Designing a minibinder against a nuclear transport factor 2 family protein

Our target was a nuclear transport factor 2 family protein from Actinomycetes.

Target sequence: MSQQSHSIVQNAWKAFASHDADRISAVFTEDAEWLAPPGNATAIALDAPSHMVGRKAIVRFLAEDFPRLFVRDVTVTFHEFHTDGERVVVEETMTATLANGNHYANDYCFVFELRDELIHRVREYMDTARGHRMVFGEVPSSSSSAWPRCGHTPPNSRSASVTDVGCPSAR

Starting minibinder: GKTKVRVTKEGWVQITYENGFKLKQRFPDLNEEGKEALRKFFKDYLKVSEEKLEKVTEFVMEQIKKGDETVTFYV

Backbone model:
Amino acid sequence: MSQQSHSIVQNAWKAFASHDADRISAVFTEDAEWLAPPGNATAIALDAPSHMVGRKAIVRFLAEDFPRLFVRDVTVTFHEFHTDGERVVVEETMTATLANGNHYANDYCFVFELRDELIHRVREYMDTARGHRMVFGEVPSSSSSAWPRCGHTPPNSRSASVTDVGCPSAR
Amino acid sequence: GKTKVRVTKEGWVQITYENGFKLKQRFPDLNEEGKEALRKFFKDYLKVSEEKLEKVTEFVMEQIKKGDETVTFYV
């Protein structure tokens, strides 16, 4: 029982790796859902939903959208599989080269729910802050005030948020 | 069609498909349970006959047991 569930999910990664729509479609129930974190960087970058409802949406993402962002050197490293026979938890690291040429690395935890020996639901969790840094390079920062404003110019000084409208004091 | 297999002395086994996609997992157990886990991994991820599956599994187990170098081969 637990070995069957593990094998079903493990074998599904071969289908995902193929980017072949028919192979991917064969591992999901027709009404399957994939729930990824709202606002995750992958969904934003691809203009794709973070909650995919139905097999067709999942297949479009895995076969068409995913390869547009993760364009080469995709490596999935499996760390742990846990199962109670109905659910399979997968802990993994994915690395890849992004479309812009940058390196991507992130850690994921997936909870797969099976029905009739097919994947019925996927709950995806990841380090969303790392995902945003990796995909977008830098999050625009409201903390630009961490860059000290120079009121006086010692060689290595950091300026606090100073409203000194006068010239820096020269000494 | 060539699928590449890489085995490290620490028991990492990586499969690289022609499209460049890689699947990697560690197999630290050198007992019968560890061998069965490795056989299932290869069964799921390699497209080979049952005879070749057994040969590849035995070969990889032997290389991990030796532990002296990284080995790469095609299937």
């Amino acid at each position: 029982m637990s070995q069957q569930s593990h094998s079903i999910v493990q074998n599904a990664w071969k289908a995902f790796a193929s980017h072949d729509a028919d192979r991917i479609s064969a591992v999901f129930t027709e009404d399957a859902e994939w729930l990824a974190p709202p606002g995750n960087a992958t969904a934003i970058a691809l203009d794709a939903p973070s909650h995919m409802v139905g097999r067709k949406a999942i297949v479009r993402f895995l076969a068409e959208d995913f390869p547009r962002l993760f364009v080469r050197d995709v490596t999935v490293t499996f760390h742990e599989f846990h199962t109670d026979g109905e659910r399979v938890v997968v802990e993994e690291t994915m690395t890849a080269t992004l479309a812009n040429g940058n390196h991507y690395a992130n850690d994921y935890c997936f909870v797969f729910e099976l029905r009739d020996e097919l994947i019925h639901r996927v709950r995806e969790y990841m380090d969303t802050a790392r995902g945003h840094r990796m995909v977008f390079g830098e999050v625009p920062s409201s903390s630009s005030s961490a860059w000290p404003r120079c009121g006086h110019t010692p060689p290595n000084s950091r300026s606090a948020s100073v409203t000194d409208v006068g010239c820096p004091s020269a000494r | 069609g060539k699928t590449k297999v890489r085995v490290t002395k620490e028991g990492w086994v990586q499969i690289t498909y022609e499209n460049g996609f890689k699947l990697k997992q560690r197999f630290p157990d050198l007992n019968e349970e560890g061998k069965e886990a490795l056989r299932k991994f290869f069964k799921d991820y390699l497209k080979v006959s049952e005879e070749k599956l057994e040969k590849v599994t035995e070969f990889v187990m032997e290389q991990i047991k030796k532990g002296d170098e990284t080995v790469t081969f095609y299937v």

Every structure and binding effect here was predicted by a model, and none was measured.

Variant 1. We began with the binder mutation K22L, and predicted engagement with the target faded sharply. On the binder's third strand, K22 had made backbone hydrogen bonds with target V74 and V76 and rested against T75. With leucine, the binder could not be placed reliably. Backbone bonds need no particular side chain, so they did not explain the loss. The starting design remained the baseline.

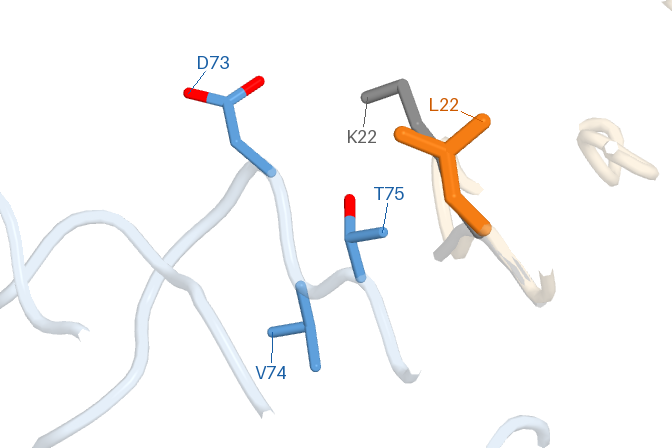
K22L near target D73, V74 and T75, with the old side chain gray, the new one orange and target residues blue. These views use one predicted model apiece and draw its polar contacts as dashes; only those that persist from model to model count as bonds in the text.

Variant 2. In the model, L23I with K40Q appeared to boost binding. On the third strand, isoleucine kept leucine's contact with target F78 but gave up V76. On the binder's first helix, K40 had only grazed target Q3 and Q10, whereas Q40 hydrogen-bonded to target S7, as binder D44 now did too. Those polar contacts may have helped, but neither mutation was tested alone. Both entered the baseline.

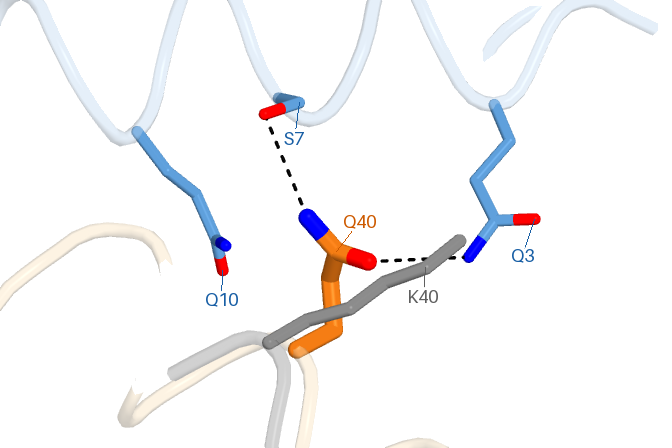
K40Q with target Q3, S7 and Q10.

Variant 3. Checked in silico, K22F looked like a major downgrade. Lysine's strand pairing and its contact with target T75 gave way to an uncertain pose. As with leucine, a hydrophobic replacement seemed a poor substitute for a flexible, charged side chain. The baseline stood.

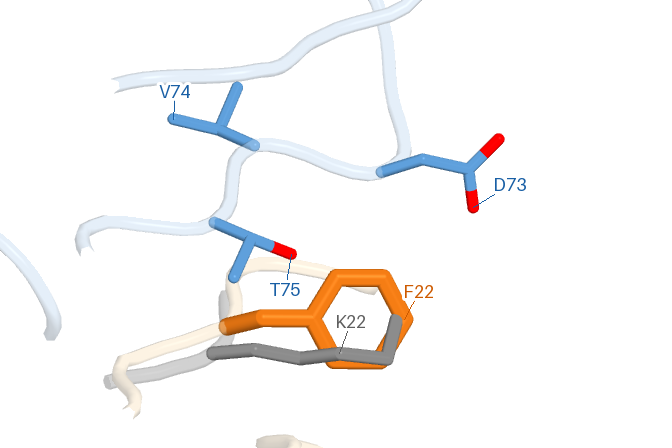
K22F beside target D73, V74 and T75.

Variant 4. With F21R, predicted engagement fell steeply. Binder F21, also on the third strand, had nestled against target A17, V74 and V76, and arginine left no dependable pose. Burying a charge among those nonpolar side chains was probably costly, and F21 stayed.

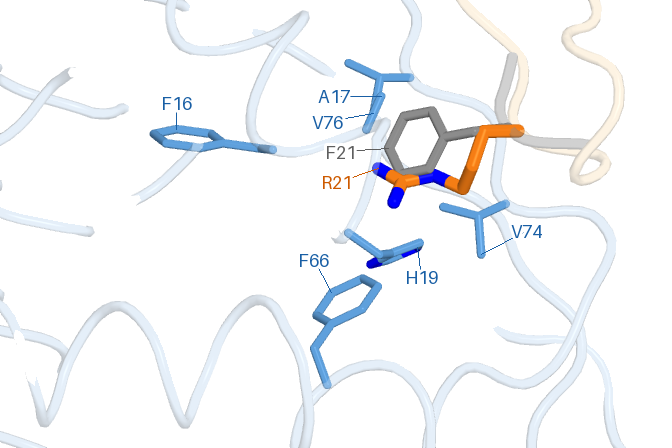
F21R among target residues including A17, H19, V74 and V76.

Variant 5. By the model's estimate, K47D appeared to boost binding greatly. In a binder loop, K47 had just brushed target K14, one positive charge near another. Aspartate formed a salt bridge with that lysine, plausibly turning repulsion into attraction. Nearby, binder D44 traded a hydrogen bond with target Q10 for a backbone hydrogen bond with N11. K47D joined the baseline.

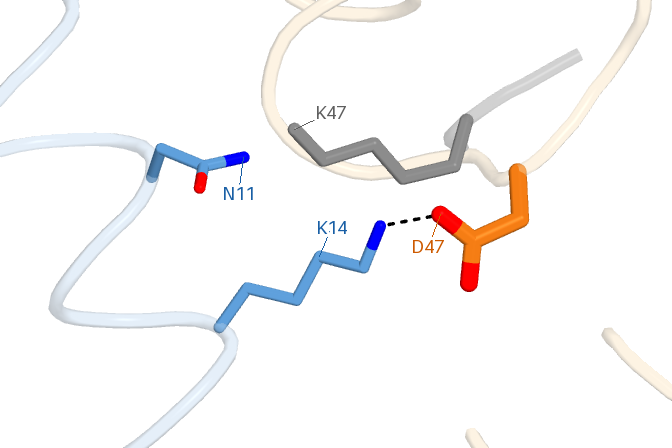
K47D with target N11 and K14.

Variant 6. Computationally, F21D with D47Y looked like a severe downgrade. One mutation put a charge where phenylalanine had met target A17, H19, V74 and V76, and the other removed the charged partner of target K14. No convincing complex emerged. Either could have been responsible, and neither was kept.

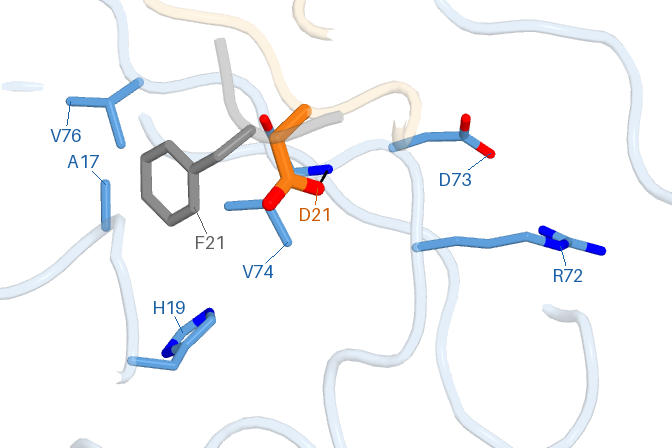
F21D with target residues including A17, H19, V74 and V76.

Variant 7. The M61I variant's predicted engagement remained about steady. At this position on the binder's second helix, neither side chain made lasting contact with the target, which probably explained the indifference. The baseline kept methionine.

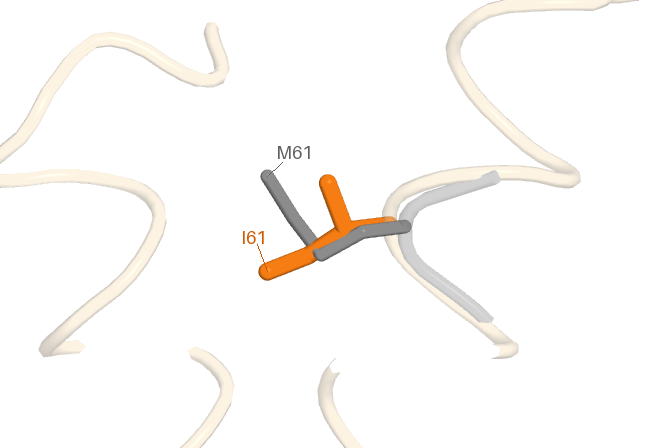
M61I, with no target residue close enough to be drawn.

Variant 8. According to the model, F21V with L46Y appeared to compromise binding badly. Valine still reached target A17 and V74 but lost H19 and V76, while binder loop position 46 only skimmed target K14 before and after. Binder D44 also lost its bond to target N11. The smaller side chain at 21 was a plausible cause, though it was not isolated. Both mutations were dropped.

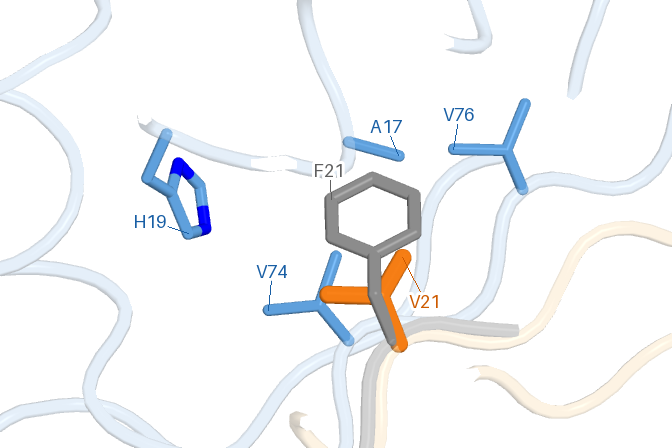
F21V with target A17, H19, V74 and V76.

Variant 9. In silico, N19M with Q25W looked like a large step down. Binder loop residue N19 had hydrogen-bonded to the backbone of target A17, which methionine merely grazed. On the third strand, tryptophan extended glutamine's contact with target F78 to H79 and F81. Meanwhile, binder F21 lost target H19, and binder D44 its bond to target N11. Wider contact at 25 did not rescue the pair, and the baseline held.

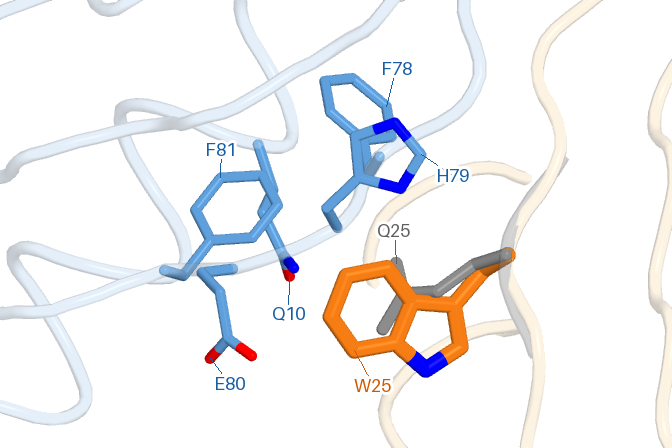
Q25W with target Q10, F78, H79, E80 and F81.

Variant 10. With N19L, predicted engagement faded. Leucine only brushed target S18, and its side chain could not replace asparagine's hydrogen bond to the A17 backbone, a likely reason for the decline. Binder I23 gained contact with target W13, but binder F21 lost target H19. N19 was retained.

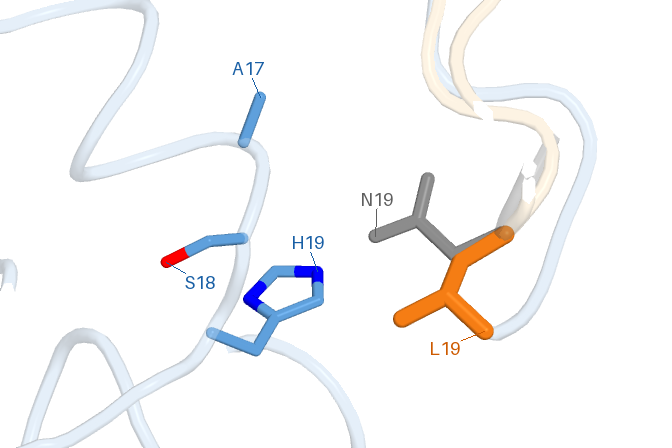
N19L beside target A17, S18 and H19.

Variant 11. In the prediction, D44Q appeared to be roughly neutral. Like aspartate, glutamine lay against target S7 and Q10, although the backbone hydrogen bond with N11 disappeared, as did the bond from binder Q40 to target S7. Neither bond therefore seemed essential. The baseline kept D44.

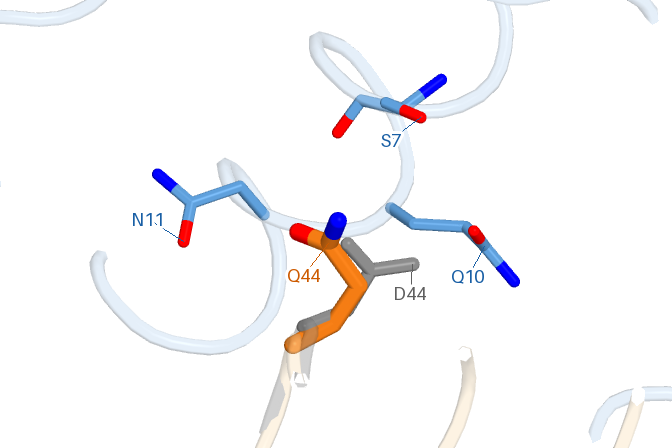
D44Q with target S7, Q10 and N11.

Variant 12. Once modelled, D47W looked like a substantial downgrade. Tryptophan leaned on target N11 and K14 and hydrogen-bonded to N11, but the salt bridge was gone, along with binder D44's bond to target N11. A complementary charge seemed worth more here than bulk, and D47 stayed.

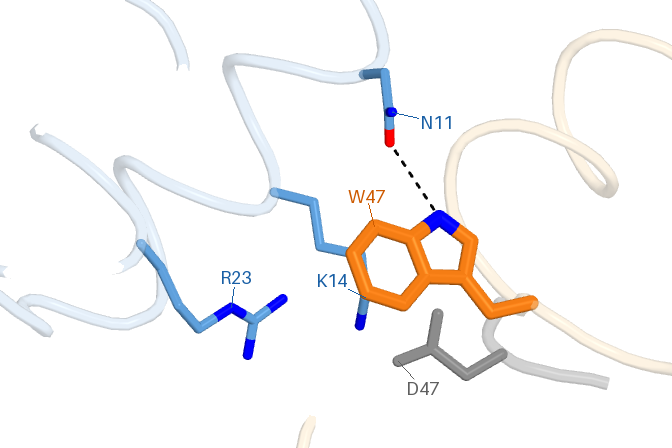
D47W with target N11, K14 and R23.

Variant 13. With K22W and I23A together, predicted engagement dropped dramatically. These binder positions had lain along target V74, T75, V76 and F78, and now the binder had no trustworthy placement. This echoed the earlier hydrophobic replacements at 22, though shrinking 23 may have contributed. Neither was carried forward.

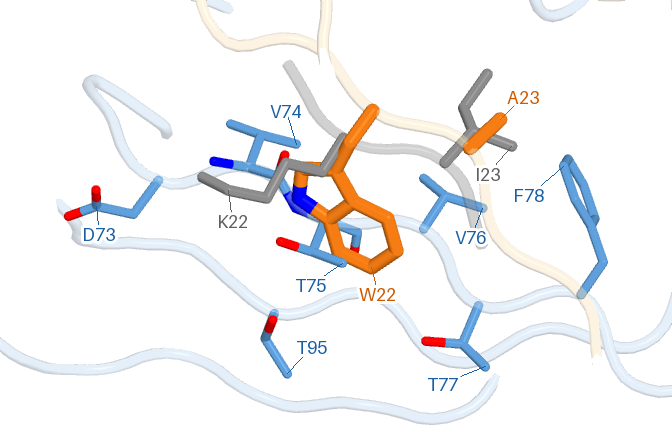
K22W and I23A laid onto the earlier design's pose, with target residues including V74, T75, V76 and F78.

Variant 14. As computed, N19M alone appeared to compromise binding heavily. Methionine exchanged the hydrogen bond to target A17 for glancing contact with A17 and H19. Binder Y17, F21 and D44 also lost contacts with target A17, H19 and N11, respectively. N19M thus needed no help from Q25W to do harm, suggesting that asparagine anchored this loop. The baseline was unchanged.

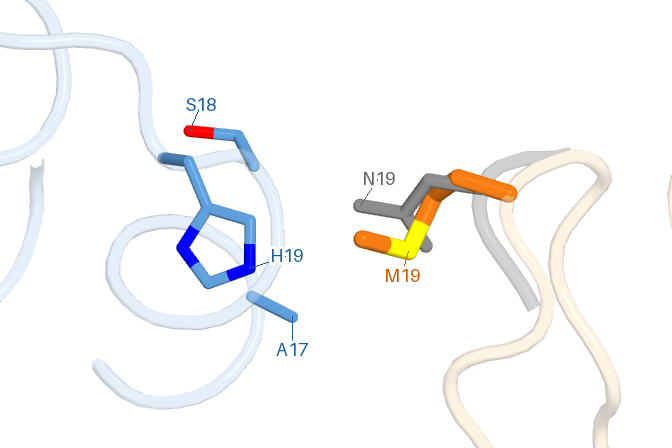
N19M beside target A17, S18 and H19.

Variant 15. Checked computationally, I23V looked like a downgrade. Valine still met target F78, while binder Y45 gained target W13 and binder D44 lost its bond to target N11. The contacts gave no clear explanation, though valine, one carbon smaller, may have filled the space less well. I23 remained.

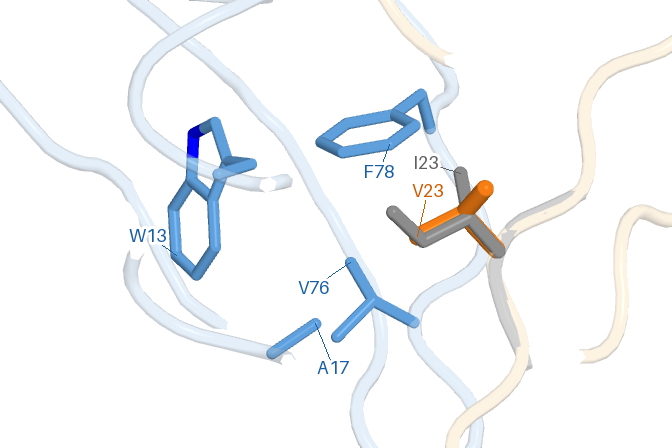
I23V with target W13, A17, V76 and F78.

Variant 16. The Y45L variant's predicted engagement intensified greatly. On the binder's first helix, tyrosine had hydrogen-bonded to target Q10 and pressed against Q10, K14 and F78. Leucine gave up the hydrogen bonding and F78, kept Q10 and K14, and reached W13. Binder I23 also met target W13, and binder D44 gained a hydrogen bond to target Q10 and packing against N11. The smaller side chain perhaps let the helix settle more snugly. Y45L entered the baseline.

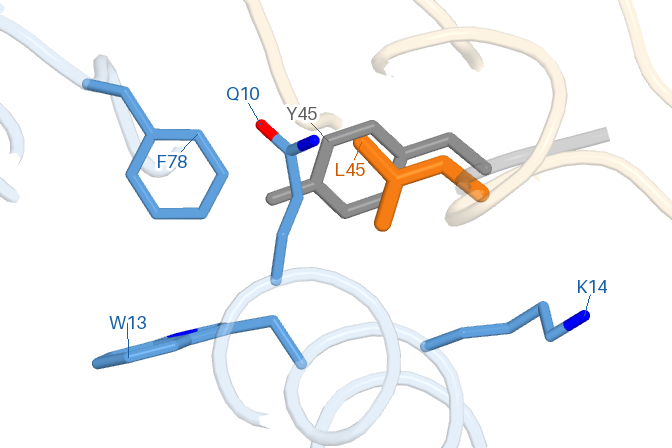
Y45L with target Q10, W13, K14 and F78.

The best design carried L23I, K40Q, Y45L and K47D. It was predicted to bind far better than the start, with a confidently modelled interface.

Final sequence: GKTKVRVTKEGWVQITYENGFKIKQRFPDLNEEGKEALRQFFKDLLDVSEEKLEKVTEFVMEQIKKGDETVTFYV

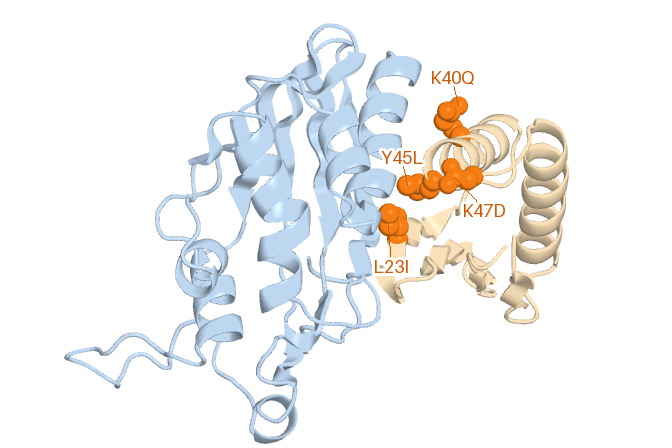
The whole final complex, with the target pale blue, the binder pale orange and side chains that differ from the start as orange spheres.

So what did this target want? Along its strand, the predictions favored backbone pairing through binder K22 and K24, with binder W12 and Q25 resting on target T77 and F78. They favored a large nonpolar ring at binder 21, isoleucine over valine at 23, and asparagine at 19 to bond with the backbone of target A17. Against the target's helix, they favored leucine at binder 45 beside target W13 and a negative charge at 47 facing target K14. Polar residues at binder 40 and 44 completed that face, with aspartate and glutamine about equal at 44.

The predictions argued against hydrophobic replacements at binder 19 and 22, a charge at 21 and probably a smaller side chain there too, and giving up the salt bridge at 47 for a positive charge or aromatic bulk.